Scientist: A tryptophan sits among the helices of this site, offering a broad ring for a binder to cover. The target is an HPt domain-containing protein from Algimonas, and the binder is an 80-residue minibinder that meets it with two helices.

The target sequence: MSERQIDFDHLNKYVGGDVALTREIFGLFVHQTEMWGRGLDPASDDDVWESVTHSLKGSAKAVGAVNLATLCEAAEALVGDKRRMGARDVAVQNIEFAIEQIRTEIQRWEHAQSLKDLRGE

The starting binder: NELKKYAEEVFEDFIKTMERLSKILKKLIKKLKELEEKGASEEEIEKTKRRVRFVFDLMVDKGKGQIRVLRALIKALEKQ

Predicted starting complex, target first:
Amino acid sequence: MSERQIDFDHLNKYVGGDVALTREIFGLFVHQTEMWGRGLDPASDDDVWESVTHSLKGSAKAVGAVNLATLCEAAEALVGDKRRMGARDVAVQNIEFAIEQIRTEIQRWEHAQSLKDLRGE
Amino acid sequence: NELKKYAEEVFEDFIKTMERLSKILKKLIKKLKELEEKGASEEEIEKTKRRVRFVFDLMVDKGKGQIRVLRALIKALEKQ
Repeated sequence: MSERQIDFDHLNKYVGGDVALTREIFGLFVHQTEMWGRGLDPASDDDVWESVTHSLKGSAKAVGAVNLATLCEAAEALVGDKRRMGARDVAVQNIEFAIEQIRTEIQRWEHAQSLKDLRGE
Repeated sequence: NELKKYAEEVFEDFIKTMERLSKILKKLIKKLKELEEKGASEEEIEKTKRRVRFVFDLMVDKGKGQIRVLRALIKALEKQ
């Protein structure tokens, strides 16, 4: 069984009960993971790498994706003398896997909302 | 030239994201005003206020992140 990647209790404190708003927030998150994912290049200049990973961390926090935020924070530090060979490649791989898990959870959430719509709920 | 292409994509995304979040925020503020005028329950008003704050904070945070990336990309392009 996969661990939940989205902290729905956290998110629902702010948007709970508004399905349309929640759907908008998830849509923005998915789009941002595509945008920042294209910029996750281990060969990037330090400032670019740090800025992209920092922005992805912010996106993760907005939806309560704590594991992704932790991975982004660790990746953000891989600059200067801490930029070890291969470390950024591993960070990208872990971040991409975490993003896919979150996207799957969002799809499951959307499917559950569709079932509620069919039942008139 | 891939760096320049990505910078253009980030800039366009910044504009689109700010427009989308602005529309959401405007709708929530309008809803809050309507609820207050109608004398809606304190619970409903408070929930709507929390949604307004959340979207506003999200807009600020995402805008800062996109600008930060753009600054870094422009600086990197100046080194080429």

Colleague: All structures and binding outcomes here are computed predictions, not measurements. Each variant replaces binder residues in the current lead, the best design so far, and is compared with it.

Scientist: Take tryptophan in place of Arg51, serine in place of Asp61 and isoleucine in place of Leu73. Arg51 hydrogen-bonds to the target's Gly16 backbone and touches its Asp18 and Leu21, Asp61 grazes target Gly58, and Leu73 meets target Val48. Is affinity likely to rise or fall?

Colleague: Likely to fall sharply, with no reliable bound arrangement. A bulky ring may suit that polar loop poorly, but no replacement is isolated.

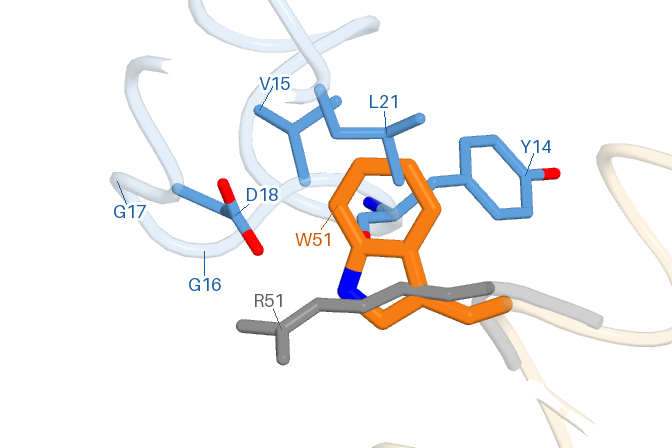
Tryptophan in place of Arg51 near target Gly16, Asp18 and Leu21, with the old side chain gray, the new orange and the target's residues blue. Dashes in these pictures mark polar contacts in a single prediction; a bond that most other predictions lack is treated as absent in the text.

Scientist: Does glutamine in place of Leu21, with glutamate in place of Asp61, improve binding? Binder Leu21 rests on target Leu28, while Asp61 skims target Gly58.

Colleague: No, predicted binding is far worse, and the binder's placement is uncertain. Making a hydrophobic contact polar is a plausible cause.

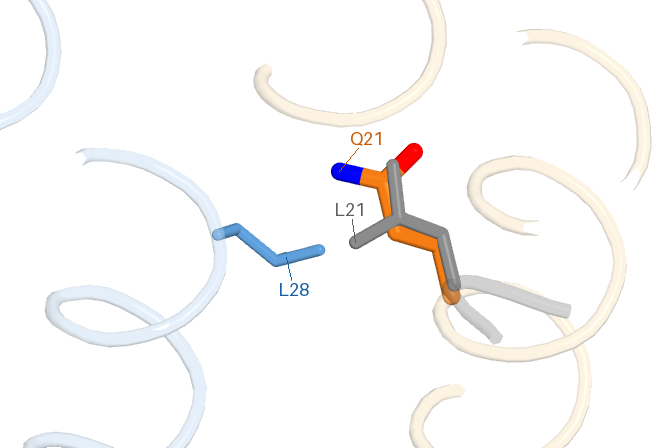
Glutamine in place of binder Leu21, beside target Leu28.

Scientist: Is binding worse with leucine in place of Arg20, histidine in place of Lys62 and methionine in place of Lys79? Arg20 and Lys79 form salt bridges with target Glu24 and Asp45, and Lys62 hydrogen-bonds to target Gln32.

Colleague: Yes, it is modelled as worse. His62 touches target Gln32 without the hydrogen bond, and the other two hardly reach their acidic partners. Those lost polar interactions probably add up.

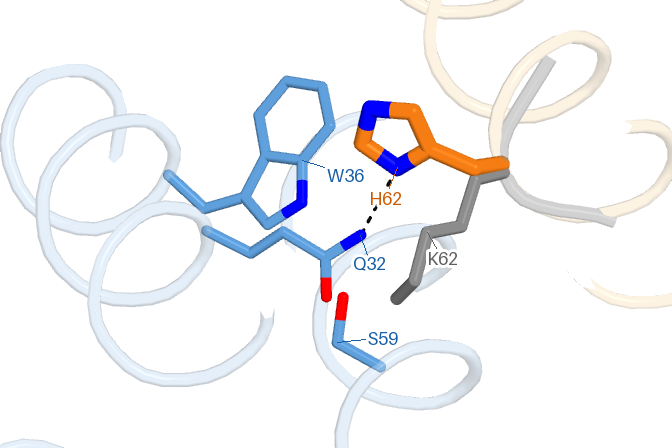
Histidine in place of Lys62, near target Gln32, Trp36 and Ser59.

Scientist: Assess leucine in place of Tyr6, methionine in place of Leu73 and alanine in place of Lys75. Tyr6 covers target Met35, Arg38 and Gly39, hydrogen-bonding to the methionine's backbone. Leu73 touches target Val48, and Lys75 pairs with target Asp47.

Colleague: A large affinity loss is likely, and no dependable complex emerges. Leucine cannot supply tyrosine's hydrogen bond, nor alanine a salt bridge, so both may contribute.

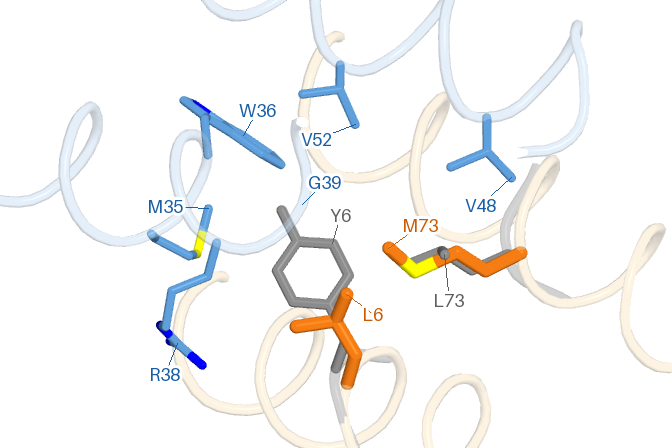
Leucine in place of Tyr6 and methionine in place of Leu73, near target Met35, Arg38 and Val48.

Scientist: Do valine in place of Tyr6, methionine in place of Phe54 and isoleucine in place of Leu73 help? Tyr6 and Leu73 have those same contacts, and Phe54 nestles against target Tyr14, Val15 and Ile25.

Colleague: No, computed binding is much weaker, with no settled placement. Removing aromatic rings from two separate patches may leave too little packing.

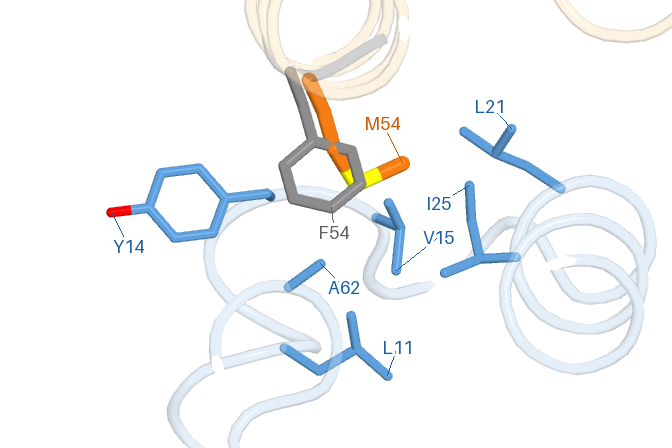
Methionine in place of Phe54, overlaid on the earlier design's pose, near target Tyr14, Val15 and Ile25.

Scientist: Will glycine in place of Arg20, lysine in place of Phe54 and leucine in place of Arg68 weaken binding? The arginines pair with target Glu24 and Glu50, and Phe54 occupies that hydrophobic patch.

Colleague: Yes, greatly, according to the prediction, which leaves the contacts unresolved. Burying lysine's charge could be costly, and glycine may loosen the first helix.

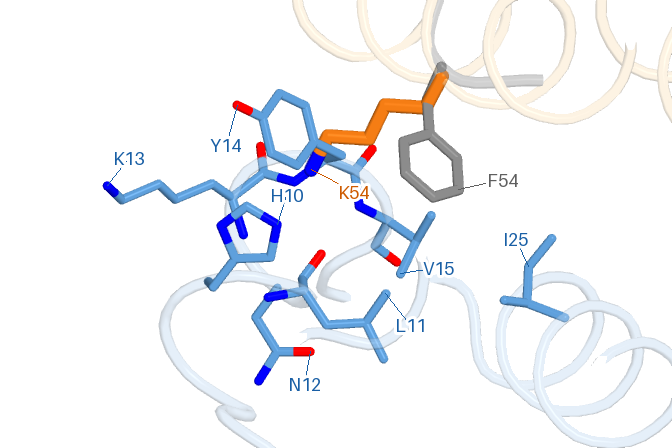
Lysine in place of Phe54, overlaid on the earlier design's pose, near target Tyr14, Val15 and Ile25.

Scientist: Gain or loss for glycine in place of Val10, tyrosine in place of Phe54 and glutamate in place of Lys79? Val10 touches target Trp36, Phe54 sits by target Tyr14, and Lys79 pairs with target Asp45.

Colleague: Likely a large loss, without a trustworthy docking. Glycine may uncover the tryptophan and glutamate may repel the aspartate. Tyrosine's own effect cannot be separated here.

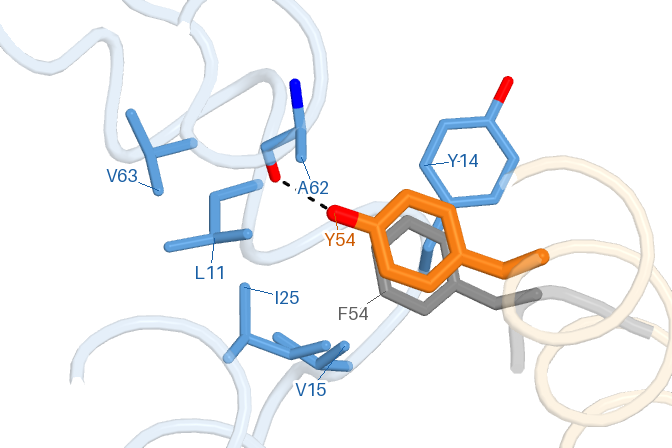
Tyrosine in place of Phe54, near target Tyr14, Ile25 and Ala62.

Scientist: Is binding better with lysine in place of Glu9, histidine in place of Gly65 and threonine in place of Arg68? Glu9 pairs with target Arg38, Gly65's backbone hydrogen-bonds to target Ser55, and Arg68 meets target Glu50, Ser51 and His54.

Colleague: No, it is predicted to be far worse. Lys9 lies near target Arg38, His65 presses against target His54 and Ser55, and Thr68 only brushes target Ser51. Binder Lys62 also loses its hydrogen bond. Charge repulsion and crowding may both be involved.

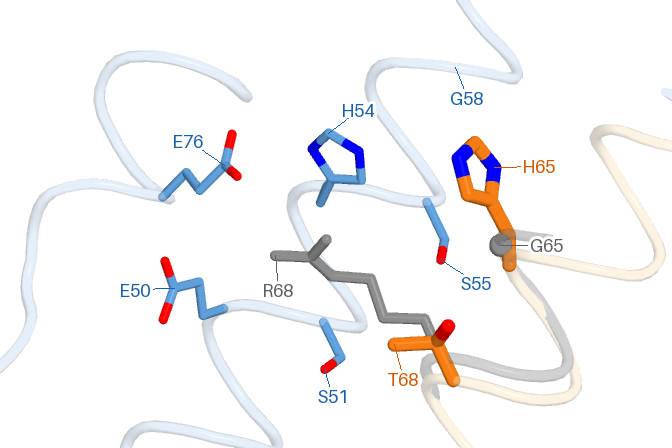
Histidine in place of Gly65 and threonine in place of Arg68, near target Ser51, His54 and Ser55.

Scientist: Does binding suffer with tyrosine in place of Glu9, isoleucine in place of Phe54 and asparagine in place of Val69? Glu9 meets target Met35 and Arg38, Phe54 its hydrophobic patch, and Val69 target Trp36, Ser51 and Val52.

Colleague: Yes, the expected drop is large, and no clear binding mode remains. Polar asparagine may fit badly against the tryptophan and valine, though any of the three could contribute.

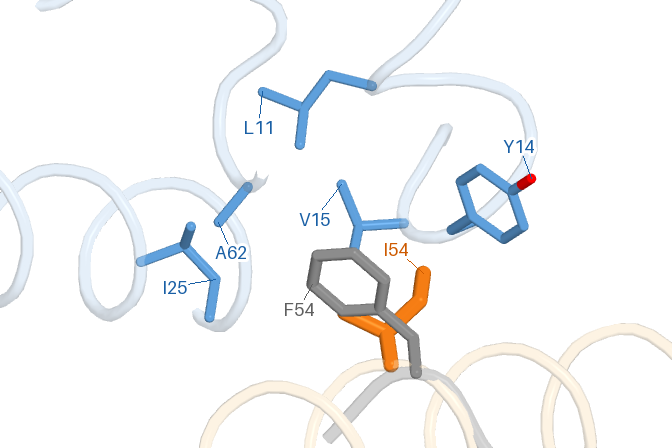
Isoleucine in place of Phe54, overlaid on the earlier design's pose, near target Tyr14, Val15 and Ile25.

Scientist: Assess proline in place of Glu2 and serine in place of Gly65. Glu2 has no lasting target contact, and Gly65 has that backbone bond to target Ser55.

Colleague: Likely to gain affinity, so this becomes the current lead. Ser65 rests against target Ser55, perhaps filling a small gap. Pro2 makes no steady contact, but its share is unknown.

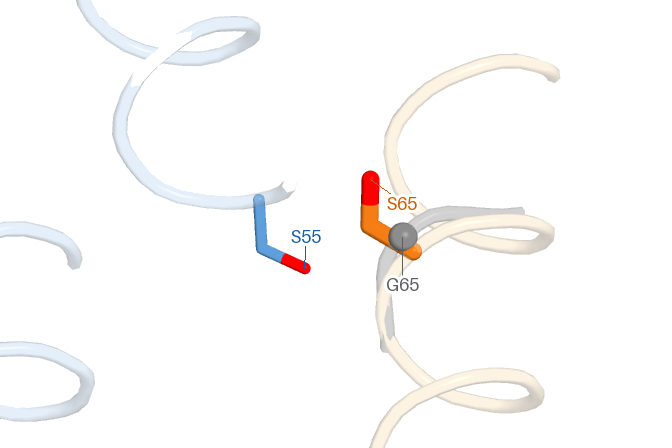
Serine in place of Gly65, beside target Ser55.

Scientist: Do histidine in place of Leu28, arginine in place of Lys31 and arginine in place of Lys79 improve binding? Binder Leu28 grazes target Leu21, Lys31 has no steady partner, and Lys79 pairs with target Asp45.

Colleague: No, modelled binding is far worse. Yet His28 packs against target Leu21, and Arg79 bridges both target Asp45 and Asp47. The contacts don't explain this loss.

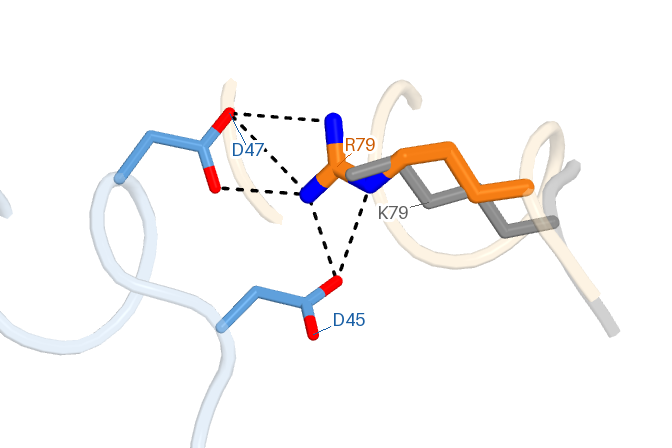
Arginine in place of Lys79, near target Asp45 and Asp47.

Scientist: Is binding weaker with valine in place of Leu58, leucine in place of Ala72 and asparagine in place of Leu73? Leu58 touches target Leu28, Ala72 target Asp47 and Val48, and Leu73 that same valine.

Colleague: Yes, much weaker in the prediction. Leu72 keeps alanine's partners, but Val58 scarcely reaches target Leu28, binder Leu21 leaves it, and Asn73 loses contact. Thinner hydrophobic packing is a likely reason.

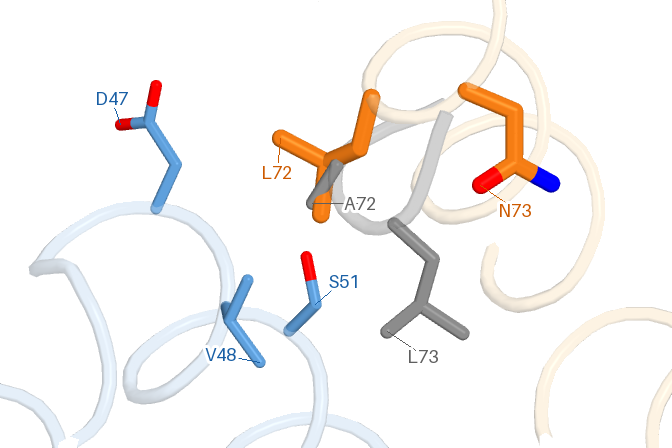
Leucine in place of Ala72 and asparagine in place of Leu73, near target Asp47 and Val48.

Scientist: Which way does affinity go with isoleucine in place of Tyr6, lysine in place of Phe54 and glutamine in place of Ala72? The originals lie against the patches around target Met35, Tyr14 and Val48, respectively.

Colleague: Likely far down, with no convincing complex. Both aromatic contacts are removed again, and a charge probably sits poorly in phenylalanine's place.

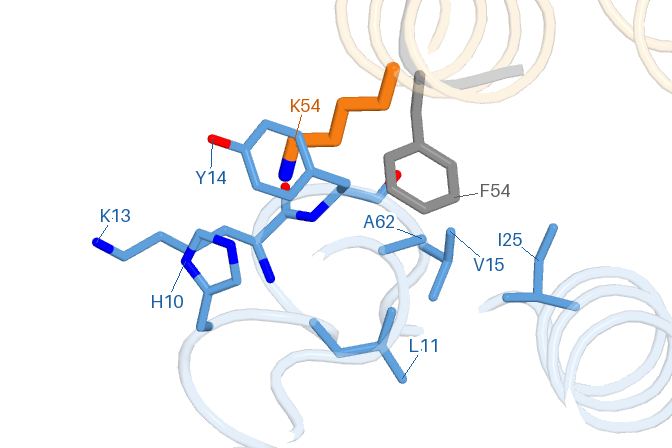
Lysine in place of Phe54, overlaid on the earlier design's pose, near target Leu11, Tyr14 and Ile25.

Scientist: Do leucine in place of Lys4, threonine in place of Lys47 and tyrosine in place of Gln66 strengthen binding? Neither lysine steadily touches the target, while Gln66 lies on target Trp36.

Colleague: Yes, predicted binding goes up, making this the current lead. Tyr66 keeps the tryptophan contact and hydrogen-bonds to target Gln32, while binder Arg51 gains a salt bridge to target Asp18. A ring with a polar tip plausibly suits this spot, though the other replacements, still without contacts, may help indirectly.

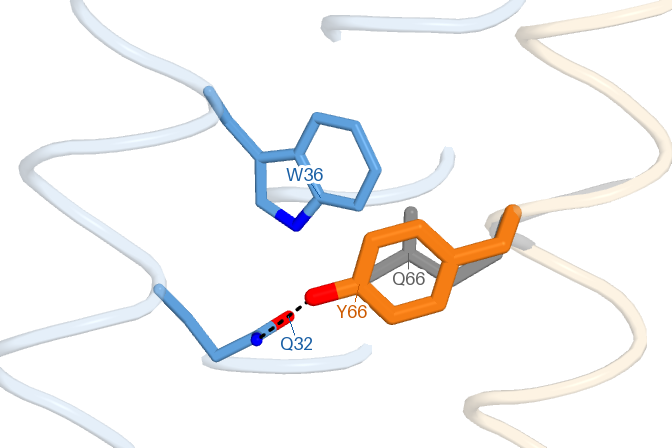
Tyrosine in place of Gln66, near target Gln32 and Trp36.

Scientist: Will glutamate in place of Asp13, alanine in place of Arg51 and alanine in place of Val55 worsen binding? Asp13 meets target His31 and Met35, Arg51 holds target Gly16, Asp18 and Leu21, and Val55 skims that leucine.

Colleague: Yes, it is expected to be worse. Glu13 preserves its contacts, but Ala51 makes only a backbone hydrogen bond to target Tyr14, and Ala55 loses touch. Releasing the target's loop may account for the drop.

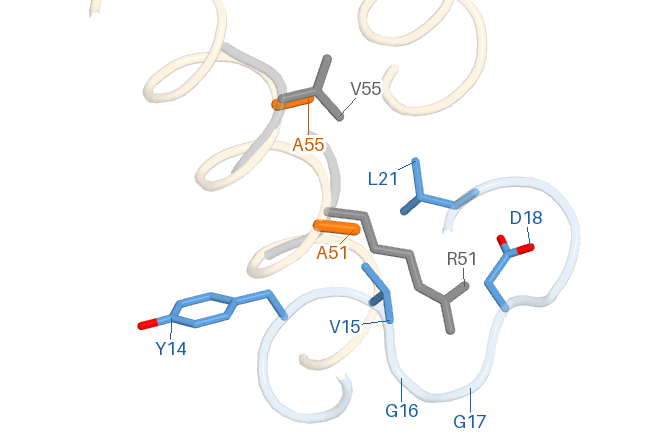
Alanine in place of both Arg51 and Val55, near target Tyr14, Gly16, Asp18 and Leu21.

Scientist: Assess isoleucine in place of both Leu21 and Leu58, with alanine in place of Ile74. Both binder leucines touch target Leu28, and Ile74 has no regular target contact.

Colleague: Likely to gain affinity, and it becomes the current lead. Ile21 stays on target Leu28, Ile58 now meets target Ala62, and Ala74 remains off the interface. Binder Leu28 settles against target Leu21, although Arg20 loses its salt bridge. A better hydrophobic fit may be responsible, but the credit belongs to the set.

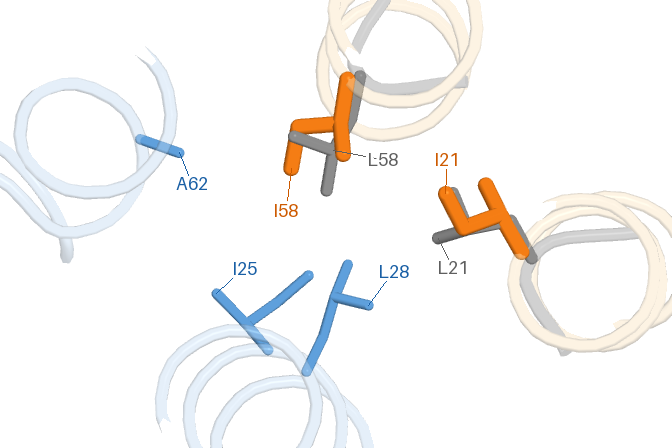
Isoleucine in place of binder Leu58 and Leu21, near target Ile25, Leu28 and Ala62.

Scientist: Does tyrosine in place of Phe54, with lysine in place of Arg68, improve binding? Phe54 now touches target Leu11, Tyr14, Val15 and Ile25, and Arg68 touches target Ser51 and His54.

Colleague: No, computed binding stays about the same, so the lead stands. Tyr54 gives up target Leu11 but hydrogen-bonds to the target's Ala62 backbone, and Lys68 keeps only target Ser51. Retaining the ring seems sufficient, suggesting that the earlier Tyr54 variant suffered from its other replacements.

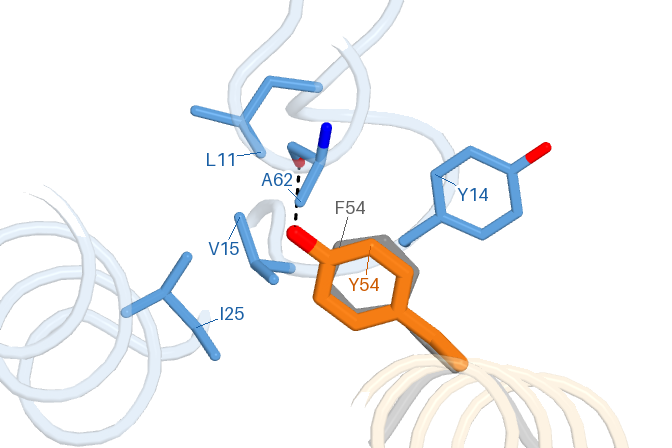
Tyrosine in place of Phe54, near target Leu11, Tyr14 and Ala62.

Scientist: Is binding worse with histidine in place of Leu28, glutamate in place of Lys75 and arginine in place of Lys79? Binder Leu28 touches target Leu21, and the lysines pair with target Asp47 and Asp45.

Colleague: No, it is predicted to be about equal, and the lead is unchanged. His28 keeps the leucine contact. Glu75 faces the like charge of target Asp47, perhaps offset by Arg79 bridging both aspartates. So His28 and Arg79, which appeared in a large predicted loss earlier, are not always harmful.

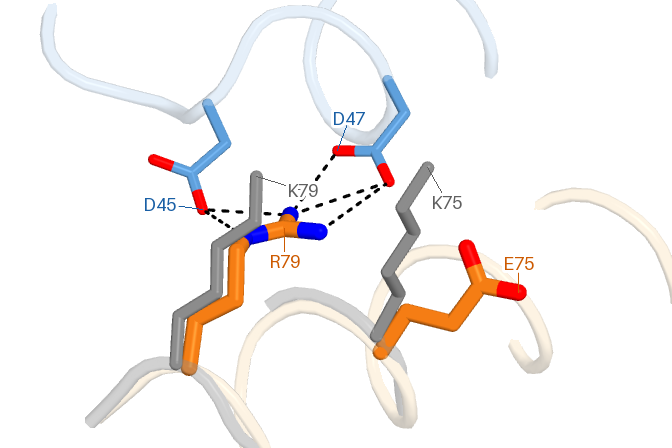
Arginine in place of Lys79 and glutamate in place of Lys75, near target Asp45 and Asp47.

Scientist: Which design comes out best overall?

Colleague: The one carrying Pro2, Leu4, Ile21, Thr47, Ile58, Ser65, Tyr66 and Ala74. It is predicted to bind far better than the start, with a confidently modelled interface.

Its sequence: NPLLKYAEEVFEDFIKTMERISKILKKLIKKLKELEEKGASEEEIETTKRRVRFVFDIMVDKGKSYIRVLRALAKALEKQ

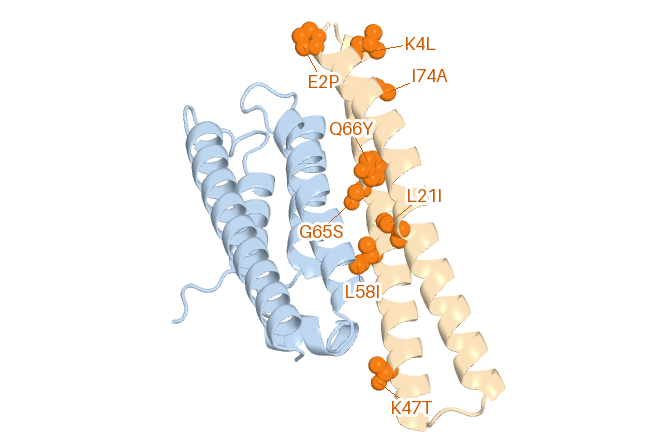
The final complex, with the target pale blue, the binder pale orange and side chains that differ from the start as orange spheres.

Scientist: What does this target want from a binder?

Colleague: With the caveat that replacements came in groups, the predictions favor aromatic rings at three binder positions: 6 against target Met35, 54 among target Tyr14, Val15 and Ile25, and 66 against target Trp36 and Gln32. They favor hydrophobic side chains at binder positions 10, 21, 58, 69 and 73, and a small residue such as serine at 65.

Around that core, they favor complementary charges: Glu9 by target Arg38, Arg51 at the target's Asp18 loop, and a positive residue at 79 near target Asp45. They argue against stripping the rings, making the hydrophobic contacts polar or charged, and putting a bulky side chain at 65.